The target is a DUF1499 domain-containing protein from a bacterium, and the binder is a small protein of 87 residues built from helices.

Target sequence: MGFCPSSPNCISSEDHDGSHKIAPFQLVKPADEVWRVTRELVSKLPRTRIVTETTDYLHAECRSFLFGFVDDLELQLRPADGVIAIRSAARLGYSDFGVNRRRVESLRADLISRGMVR
Starting binder, the first incumbent: QILELVREFLRLFRLAERLLGGEIPDPRAAREQAREYMRRAPDLVRQFERAAREAGEEAREDLRFGIRMLAQYYRLVREKERRLRAQ

Computed backbone of the complex, before any changes:
């Protein structure tokens, strides 16, 4: 996963800048189990299509309903660190008014409710 | 219709992006385009507000996002126009 550009419409768990930073998903179950559940939940996000999928990496495109704007959601399984690293970013515009952060936090909340992350 | 509102939104969005990205190097032309944005964006906001009242949830969410984006760009484009006037 790449670092965020300077625009405020990107968040990343591996970025150094606090305005772009978000906590990774911290695993409390075996990595492959959490990864499988995470992939399932991503596939159920609104207007979301998984475009690249490997055993430890996932890239999904999330589209707006009217405007055709695309946000990129990227997840990287890091078993040695006990986390899933995350990046979520709009392709266009300057501000996303918190959309990318809310998407990631909604996904985190669902994983917490299933006992998969903390 | 909603499709025409979407087309106008995308046109104004692209115009603002070009203005703020310095893609119109002639200051007089850039100022004219900034004033065009400033004329059209408030009317589109009102049209989005009307459309949002009748829209389903997903369309309403996008229309509200578009209103916030148009307003943010309005402030930036107005500042750009002001600076170009002083040149």
């Amino acid at each position: 996963m790449g670092f965020c550009p300077s625009s405020p419409n990107c968040i990343s768990s591996e970025d150094h800048d606090g305005s772009h930073k978000i906590a990774p998903f911290q695993l409390v179950k075996p990595a492959d189990e959490v990864w499988r559940v995470t992939r399932e939940l991503v596939s159920k996000l609104p207007r979301t299509r998984i475009v690249t999928e490997t055993t430890d990496y996932l890239h999904a495109e999330c589209r707006s309903f009217l405007f055709g704007f695309v946000d990129d959601l990227e997840l990287q399984l890091r078993p040695a660190d006990g986390v899933i690293a995350i990046r979520s970013a709009a392709r266009l515009g300057y501000s996303d008014f918190g959309v990318n952060r809310r998407r990631v936090e909604s996904l985190r909340a669902d994983l917490i409710s299933r006992g998969m992350v903390r | 219709q909603i499709l025409e509102l979407v087309r106008e939104f995308l046109r104004l969005f692209r115009l603002a992006e070009r203005l703020l990205g310095g893609e119109i190097p002639d200051p007089r032309a850039a100022r004219e385009q900034a004033r065009e944005y400033m004329r059209r964006a408030p009317d589109l906001v009102r049209q989005f507000e009307r459309a949002a009242r009748e829209a389903g949830e997903e369309a309403r969410e996008d229309l509200r996002f578009g209103i916030r984006m148009l307003a943010q760009y309005y402030r930036l484009v107005r500042e750009k126009e002001r600076r170009l006037r002083a040149q």

All the structures, contacts and binding outcomes described here come from a prediction model; none has been measured in a laboratory.

## Trial 1: Asp62Gln/Gly66Phe

Problem: Both positions lie on the binder's third helix. Asp62Gln swaps a charged side chain for a neutral, longer one, and Gly66Phe puts a large ring where there was no side chain. How does the pair fare?

Solution: The variant is predicted to bind much more weakly, so the incumbent stays. Before the change, Asp62 hydrogen-bonds to the backbone of target Phe65 and Leu66 and packs against Phe65, Leu66 and Phe67, while Gly66 only grazes Phe67. Afterwards the model finds no placement it trusts, so the new contacts can't be read. Phe may simply be too bulky for a glycine's space, but the two effects can't be separated.

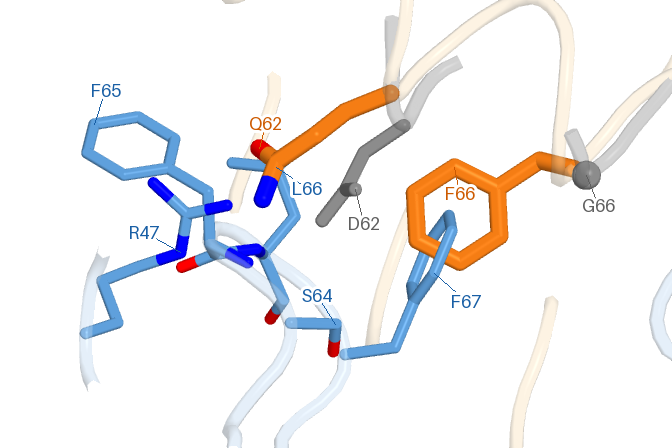
Asp62Gln/Gly66Phe near target residues Arg47, Phe65, Leu66 and Phe67, with the old side chains gray, the new ones orange and the target's residues blue. In every panel, a dashed line is a polar contact in that particular model; the text goes by what most predictions agree on, which may be fewer bonds.

## Trial 2: Arg68Val/Met69Tyr

Problem: These neighbors are also on the third helix. Arg68Val removes a positive charge and shortens the side chain; Met69Tyr trades a flexible side chain for a ring with a hydroxyl. Does binding gain or suffer?

Solution: This pair is predicted to be highly damaging, and the incumbent is kept. Arg68 packs against target Phe97 but sits close to Arg102, a like charge. Val68 has no steady contact with the target. Met69 lies on target Phe69, whereas Tyr69 moves to Phe97, and the binder's own Phe65 loses Asp96. Valine is probably too short to replace arginine's reach.

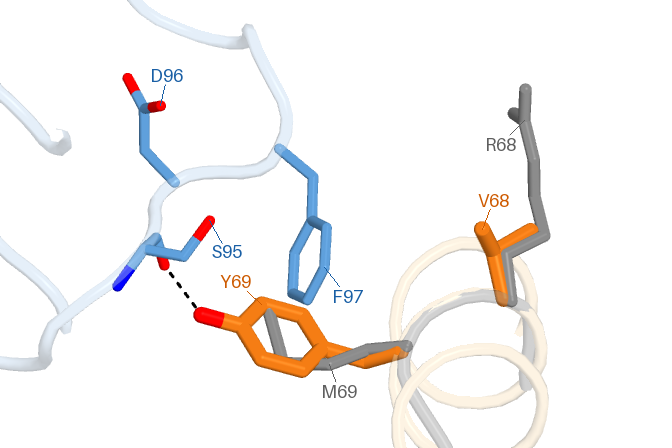
Arg68Val/Met69Tyr beside target residues Ser95, Asp96 and Phe97.

## Trial 3: Gly21Phe/Arg68Leu

Problem: Gly21Phe adds an aromatic ring to the first helix, and Arg68Leu places a longer nonpolar side chain than valine at position 68. What does the model make of them together?

Solution: The variant outperforms the incumbent in silico, and both replacements are carried forward. Gly21 has no steady contact, while Phe21 packs against target Tyr94. Leu68 keeps arginine's contact with Phe97 and no longer sets a positive charge near Arg102. Added nonpolar contact and relief of repulsion are both plausible reasons; the trial doesn't divide the credit.

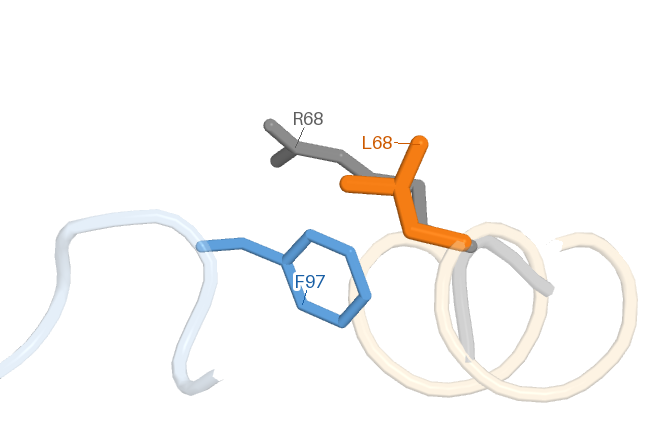
Arg68Leu beside target residue Phe97.

## Trial 4: Glu17Asn/Gln72Glu

Problem: One negative charge leaves the first helix with Glu17Asn, and another arrives on the third with Gln72Glu. Is the exchange worthwhile?

Solution: It is predicted to be advantageous, and the new pair joins the incumbent. The contacts hardly move: residue 17 grazes target Gly93 before and after, and residue 72 packs against Phe97 in both versions. Met69 gains a contact with Phe97, which may help, but the contacts don't really account for the improvement.

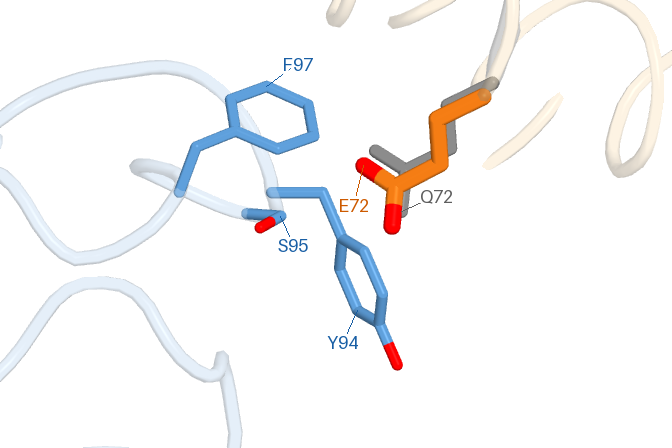
Gln72Glu near target residues Tyr94, Ser95 and Phe97.

## Trial 5: Val6Leu/Tyr73Ser

Problem: Val6Leu slightly enlarges a nonpolar side chain on the first helix. Tyr73Ser, on the third, cuts an aromatic residue down to a small polar one. Can the binder absorb both?

Solution: By the model, this variant is far less likely to bind, and the incumbent remains. Val6 packs against target Leu66 and Phe67; Tyr73 packs against Tyr94 and hydrogen-bonds to its backbone. No reliable pose emerges for the variant. Serine is too small to cover Tyr94 as tyrosine does, a likely part of the loss, though leucine's share is unknown.

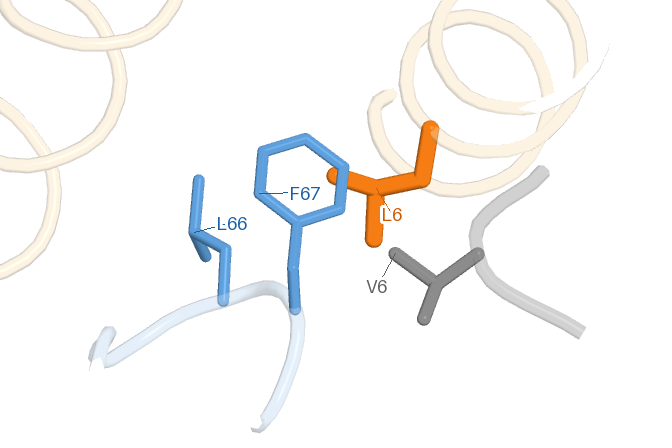
Val6Leu beside target residues Leu66 and Phe67.

## Trial 6: Glu58Leu/Phe65Pro

Problem: On the third helix, Glu58Leu replaces a negative charge with a nonpolar side chain, and Phe65Pro replaces an aromatic ring with proline. What follows?

Solution: Binding is predicted to be severely impaired, so nothing is carried forward. Glu58 forms a salt bridge with target Arg47 and packs against target Phe65. The binder's Phe65 touches Phe69, Asp96, Phe97 and Val99. With the replacements, the model commits to no pose. Proline is a well-known helix breaker, which offers a likely reason, but losing the salt bridge could also matter.

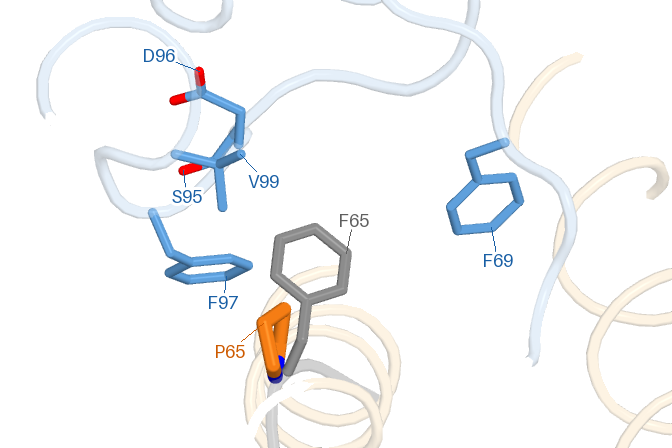
Phe65Pro near target residues Phe69, Asp96, Phe97 and Val99.

## Trial 7: Asp62Ser/Met69Leu

Problem: Position 62 now receives a small, neutral side chain, while Met69Leu exchanges one nonpolar residue for another. Does this version keep pace?

Solution: It underperforms the incumbent in silico, by a plain margin rather than a large one, and is set aside. Asp62 packs against target Ser64, Phe65, Leu66 and Phe67 and hydrogen-bonds to the backbone of Phe65 and Leu66; Ser62 retains only packing on Leu66. Leu69 keeps Met69's contacts with Phe69 and Phe97. Elsewhere, Leu10 loses Phe69 and Ala59 loses Leu66. Serine's shorter reach is the likelier weakness.

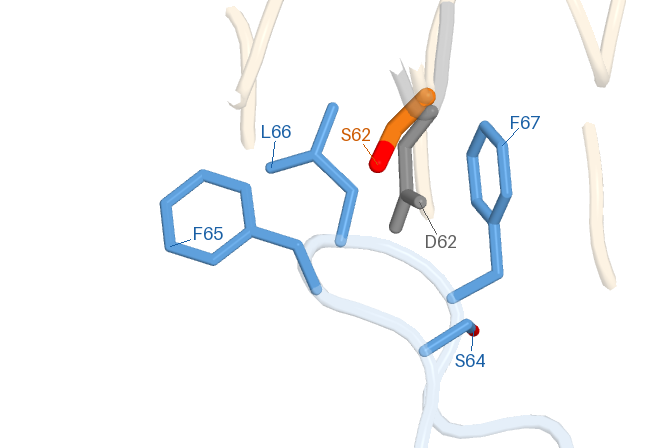
Asp62Ser near target residues Ser64, Phe65, Leu66 and Phe67.

## Trial 8: Leu10Phe/Tyr73Leu

Problem: Leu10Phe puts an aromatic ring on the first helix, and Tyr73Leu takes one off the third. Is it an even trade?

Solution: The model expects much weaker binding, and the incumbent holds. Phe10 touches target Phe67 as well as Phe69, and Asp62 gains a hydrogen bond to the backbone of Phe67. However, Leu73 keeps only the packing on Tyr94, without the hydrogen bond, while Val6 loses Leu66 and Phe13 loses Leu92 and Gly93. The larger ring may disturb its neighbors, but either replacement could be responsible.

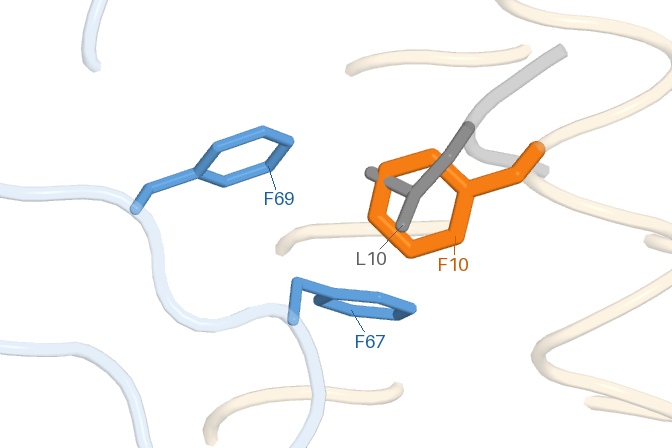
Leu10Phe beside target residues Phe67 and Phe69.

## Trial 9: Leu63Phe/Leu76Met

Problem: Two leucines on the third helix change: Leu63Phe brings in a ring, and Leu76Met a longer, more flexible side chain. Do they earn their place?

Solution: The pair is predicted to improve binding, and both become part of the incumbent. Phe63 still packs against target Leu66, now with a broader surface, although Ile2 gives up its own contact there. Met76 packs against Tyr94, which Leu76 only grazed. Fuller nonpolar coverage is a reasonable explanation, shared between the two.

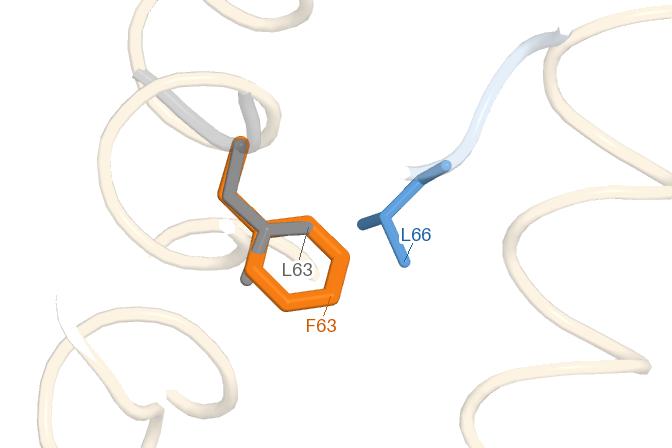
Leu63Phe beside target residue Leu66.

## Trial 10: Val6Asn/Gly66Val

Problem: Val6Asn introduces a polar side chain on the first helix, and Gly66Val gives the third helix a modest branched one. How does the model respond?

Solution: With a large predicted loss of binding, the variant is rejected. Val6 rests on target Leu66 and Phe67, and Gly66 skims Phe67; the replacements leave no pose clear enough to interpret. Asparagine suits a nonpolar surface poorly, which may contribute, but the added bulk at position 66 is equally open to suspicion.

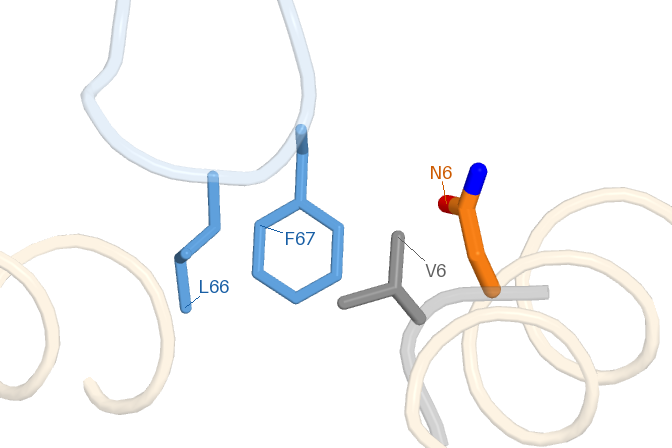
Val6Asn beside target residues Leu66 and Phe67.

## Trial 11: Phe9Ile/Asn17His

Problem: On the first helix, Phe9Ile swaps a ring for a smaller nonpolar side chain, and Asn17His puts a ring at a position changed earlier. Does the interface hold?

Solution: The variant is predicted to bind far more weakly, leaving the incumbent unchanged. Phe9 packs against target Phe67 and Phe69, whereas Asn17 merely brushes Gly93. The model can't place the new version with confidence. Losing the aromatic surface at position 9 is the more likely cause, since position 17 has so little contact to lose.

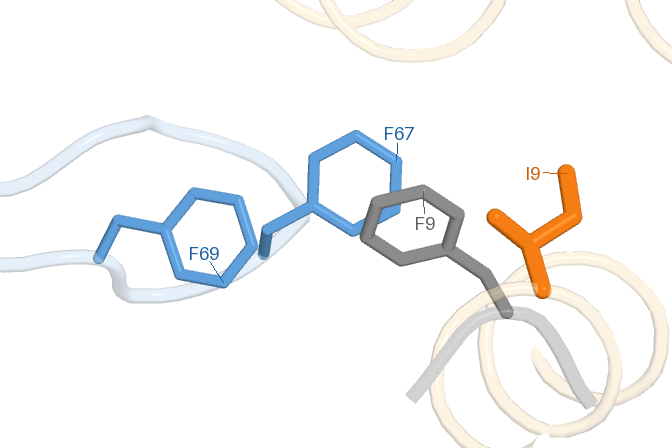
Phe9Ile beside target residues Phe67 and Phe69.

## Trial 12: Gly66Met/Met69Tyr

Problem: Gly66Met tries a long, flexible side chain on the third helix, and Met69Tyr returns in a changed background. Is either more welcome here?

Solution: Together they are predicted to be strongly damaging, and neither is kept. Gly66 lies lightly against target Phe67, and Met69 packs against Phe69 and Phe97. The variant yields no dependable pose. Extra bulk at position 66 may again be hard to fit, but tyrosine at 69 could be just as much to blame.

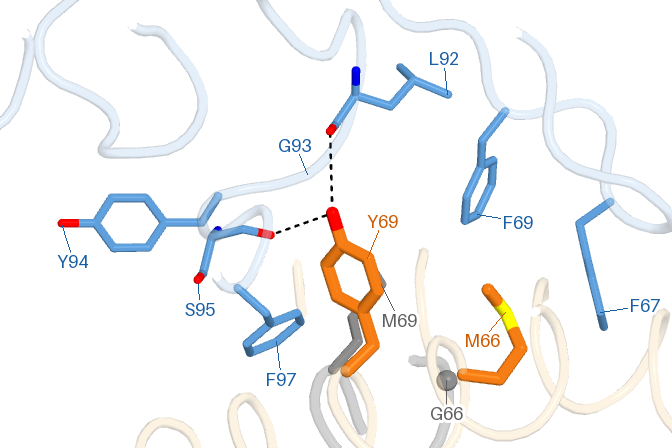
Gly66Met/Met69Tyr near target residues Phe67, Phe69, Tyr94 and Phe97.

## Trial 13: Ala59Leu/Tyr73Arg

Problem: Ala59Leu enlarges a small nonpolar residue on the third helix, while Tyr73Arg replaces a ring with a positive charge. What is the net effect?

Solution: The variant falls far below the incumbent in predicted binding and is dropped. Leu59 keeps alanine's contacts with target Phe65 and Leu66. Arg73 only skims Gly93 and Tyr94, without tyrosine's packing or hydrogen bond. Phe13 also loses Leu92 and Gly93, and Glu58 loses its packing on Phe65. Tyrosine's missing contacts probably weigh heavily, though leucine's extra size may add to the harm.

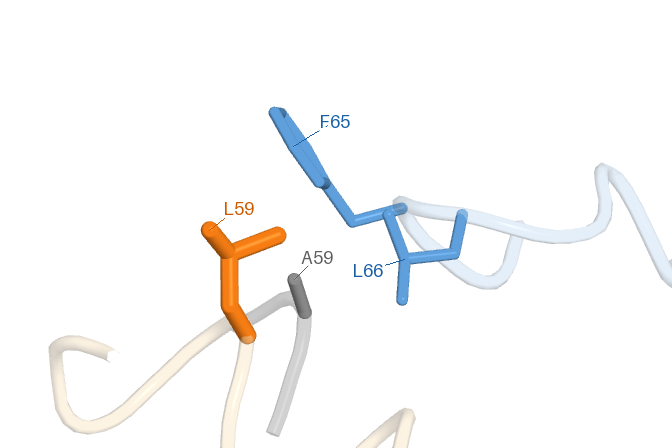
Ala59Leu beside target residues Phe65 and Leu66.

## Trial 14: Phe21Val/Glu58Trp

Problem: Phe21Val shrinks the aromatic residue added earlier to the first helix. Glu58Trp exchanges a charge on the third for a large ring system. Does the design tolerate this?

Solution: It is much less likely to bind, by the model, and the incumbent stands. Phe21 packs against target Tyr94; Glu58 pairs with Arg47 and packs against Phe65. No trustworthy pose remains. Tryptophan can't supply the negative charge that Arg47 favors, a probable factor alongside the smaller side chain at 21.

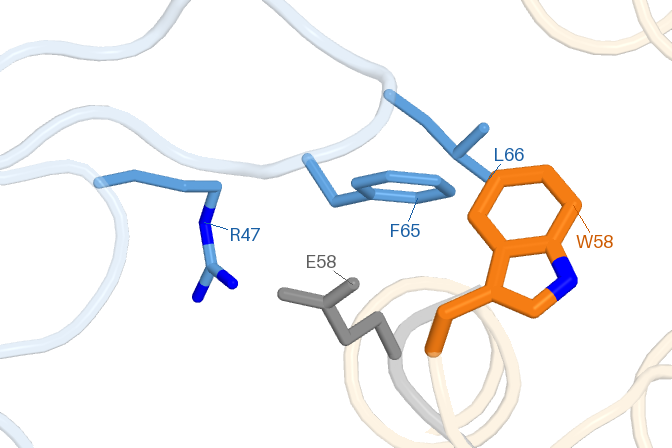
Glu58Trp near target residues Arg47, Phe65 and Leu66.

## Trial 15: Val6Leu/Ala59Leu

Problem: Two replacements seen before, each previously with a different partner, now meet. Both add nonpolar bulk, one on the first helix and one on the third. Does the combination work?

Solution: Predicted binding drops sharply, so the incumbent is retained. Leu6 keeps target Phe67 but loses Leu66; Leu59 keeps Phe65 and Leu66; Leu10 loses Phe69. More nonpolar surface hasn't meant more contact. Crowding between the helices and the target is a possible reason, with neither leucine singled out.

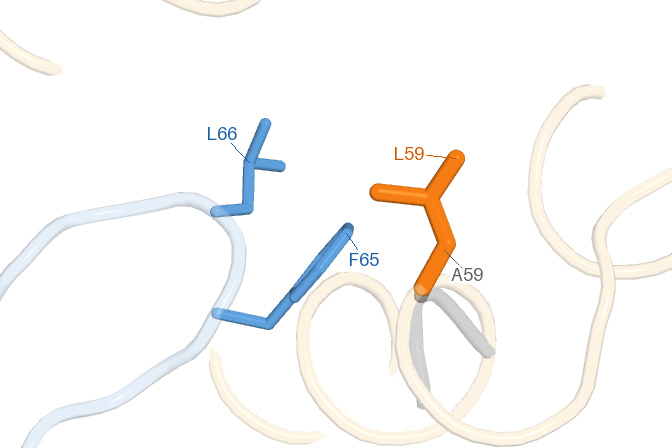
Ala59Leu beside target residues Phe65 and Leu66.

## Trial 16: Phe9His/Glu72Ile

Problem: Phe9His keeps a ring on the first helix but makes it more polar. Glu72Ile turns a charged residue on the third into a nonpolar one. Is the shape enough?

Solution: The variant is predicted to impair binding greatly, and the incumbent survives. Yet His9 still touches target Phe67 and Phe69, and Ile72 still touches Phe97. Phe63 gains Phe67, while the binder's Phe65 loses Phe69. These contacts alone don't explain so large a fall; histidine's polarity against two phenylalanines may be part of it.

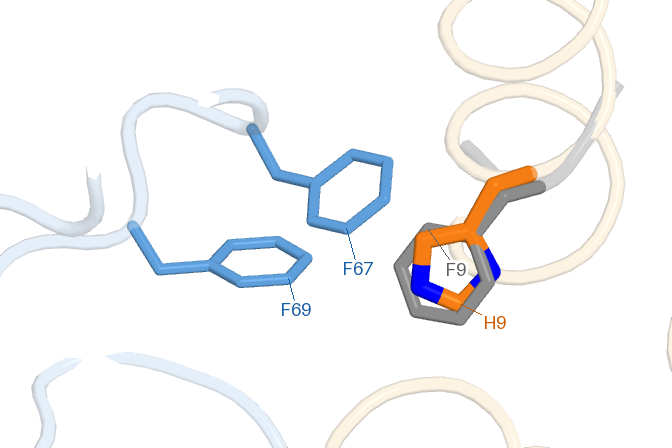
Phe9His beside target residues Phe67 and Phe69.

## Trial 17: Phe48Met/Asp62Glu

Problem: Phe48Met replaces a ring on the second helix with a flexible side chain, and Asp62Glu lengthens an acid while keeping its charge. Where does this leave binding?

Solution: The pair is predicted to be tolerated, with binding about the same, so the incumbent isn't replaced. Met48 still packs against target Phe67. Glu62 keeps aspartate's contacts and adds hydrogen bonds to Ser64 and the backbone of Phe67. Against that, Leu10 loses Phe69, Ala59 loses Leu66 and Tyr73 loses its packing on Tyr94. Gains and losses may roughly cancel.

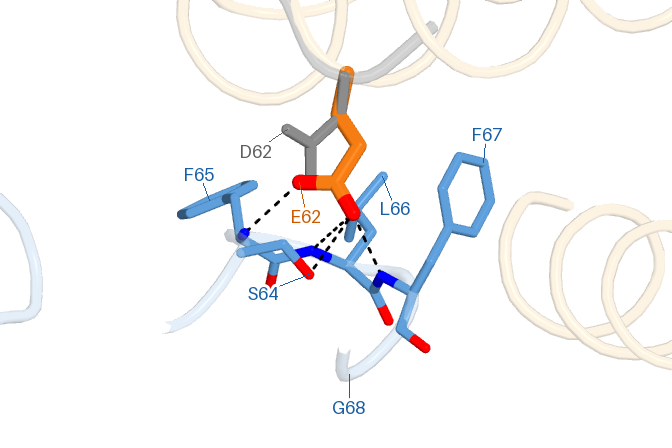
Asp62Glu near target residues Ser64, Phe65, Leu66 and Phe67.

## The final design

The overall best is the incumbent set in trial 9, carrying Glu17Asn, Gly21Phe, Leu63Phe, Arg68Leu, Gln72Glu and Leu76Met. Its predicted binding is far better than the starting design's.

Final binder: QILELVREFLRLFRLANRLLFGEIPDPRAAREQAREYMRRAPDLVRQFERAAREAGEEAREDFRFGILMLAEYYRMVREKERRLRAQ

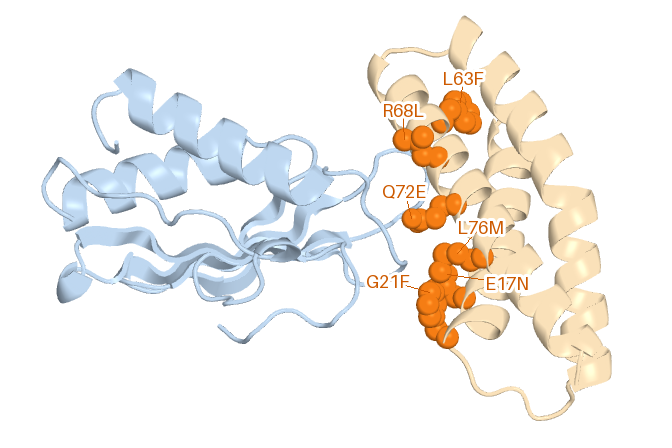
The whole final complex, with the target pale blue, the binder pale orange and the side chains that differ from the start shown as orange spheres.

## What this target wants from a binder

The predictions favor a nonpolar, largely aromatic surface against the target's exposed Leu66, Phe67, Phe69, Tyr94 and Phe97. On the first helix, Phe9 appears to need both its ring and its nonpolar character, and Val6 is best left alone, since neither leucine nor asparagine appears in a successful variant. Phe21 and Met76 offer useful cover for Tyr94, and Phe63 does the same for Leu66. At position 68, leucine reaches Phe97, while valine does not.

A few polar contacts matter as well. An acid at position 62 suits the backbone around Phe65 and Leu66, with aspartate or glutamate acceptable; glutamine and serine appear only in weaker variants. Glu58 is worth keeping opposite Arg47, and Tyr73 for its packing and hydrogen bond at Tyr94.

The predictions advise against filling position 66, where phenylalanine, valine and methionine all accompany large losses, and against enlarging Ala59 or putting tyrosine at 69. Because every trial pairs two replacements, these remain cautious preferences, not proven rules.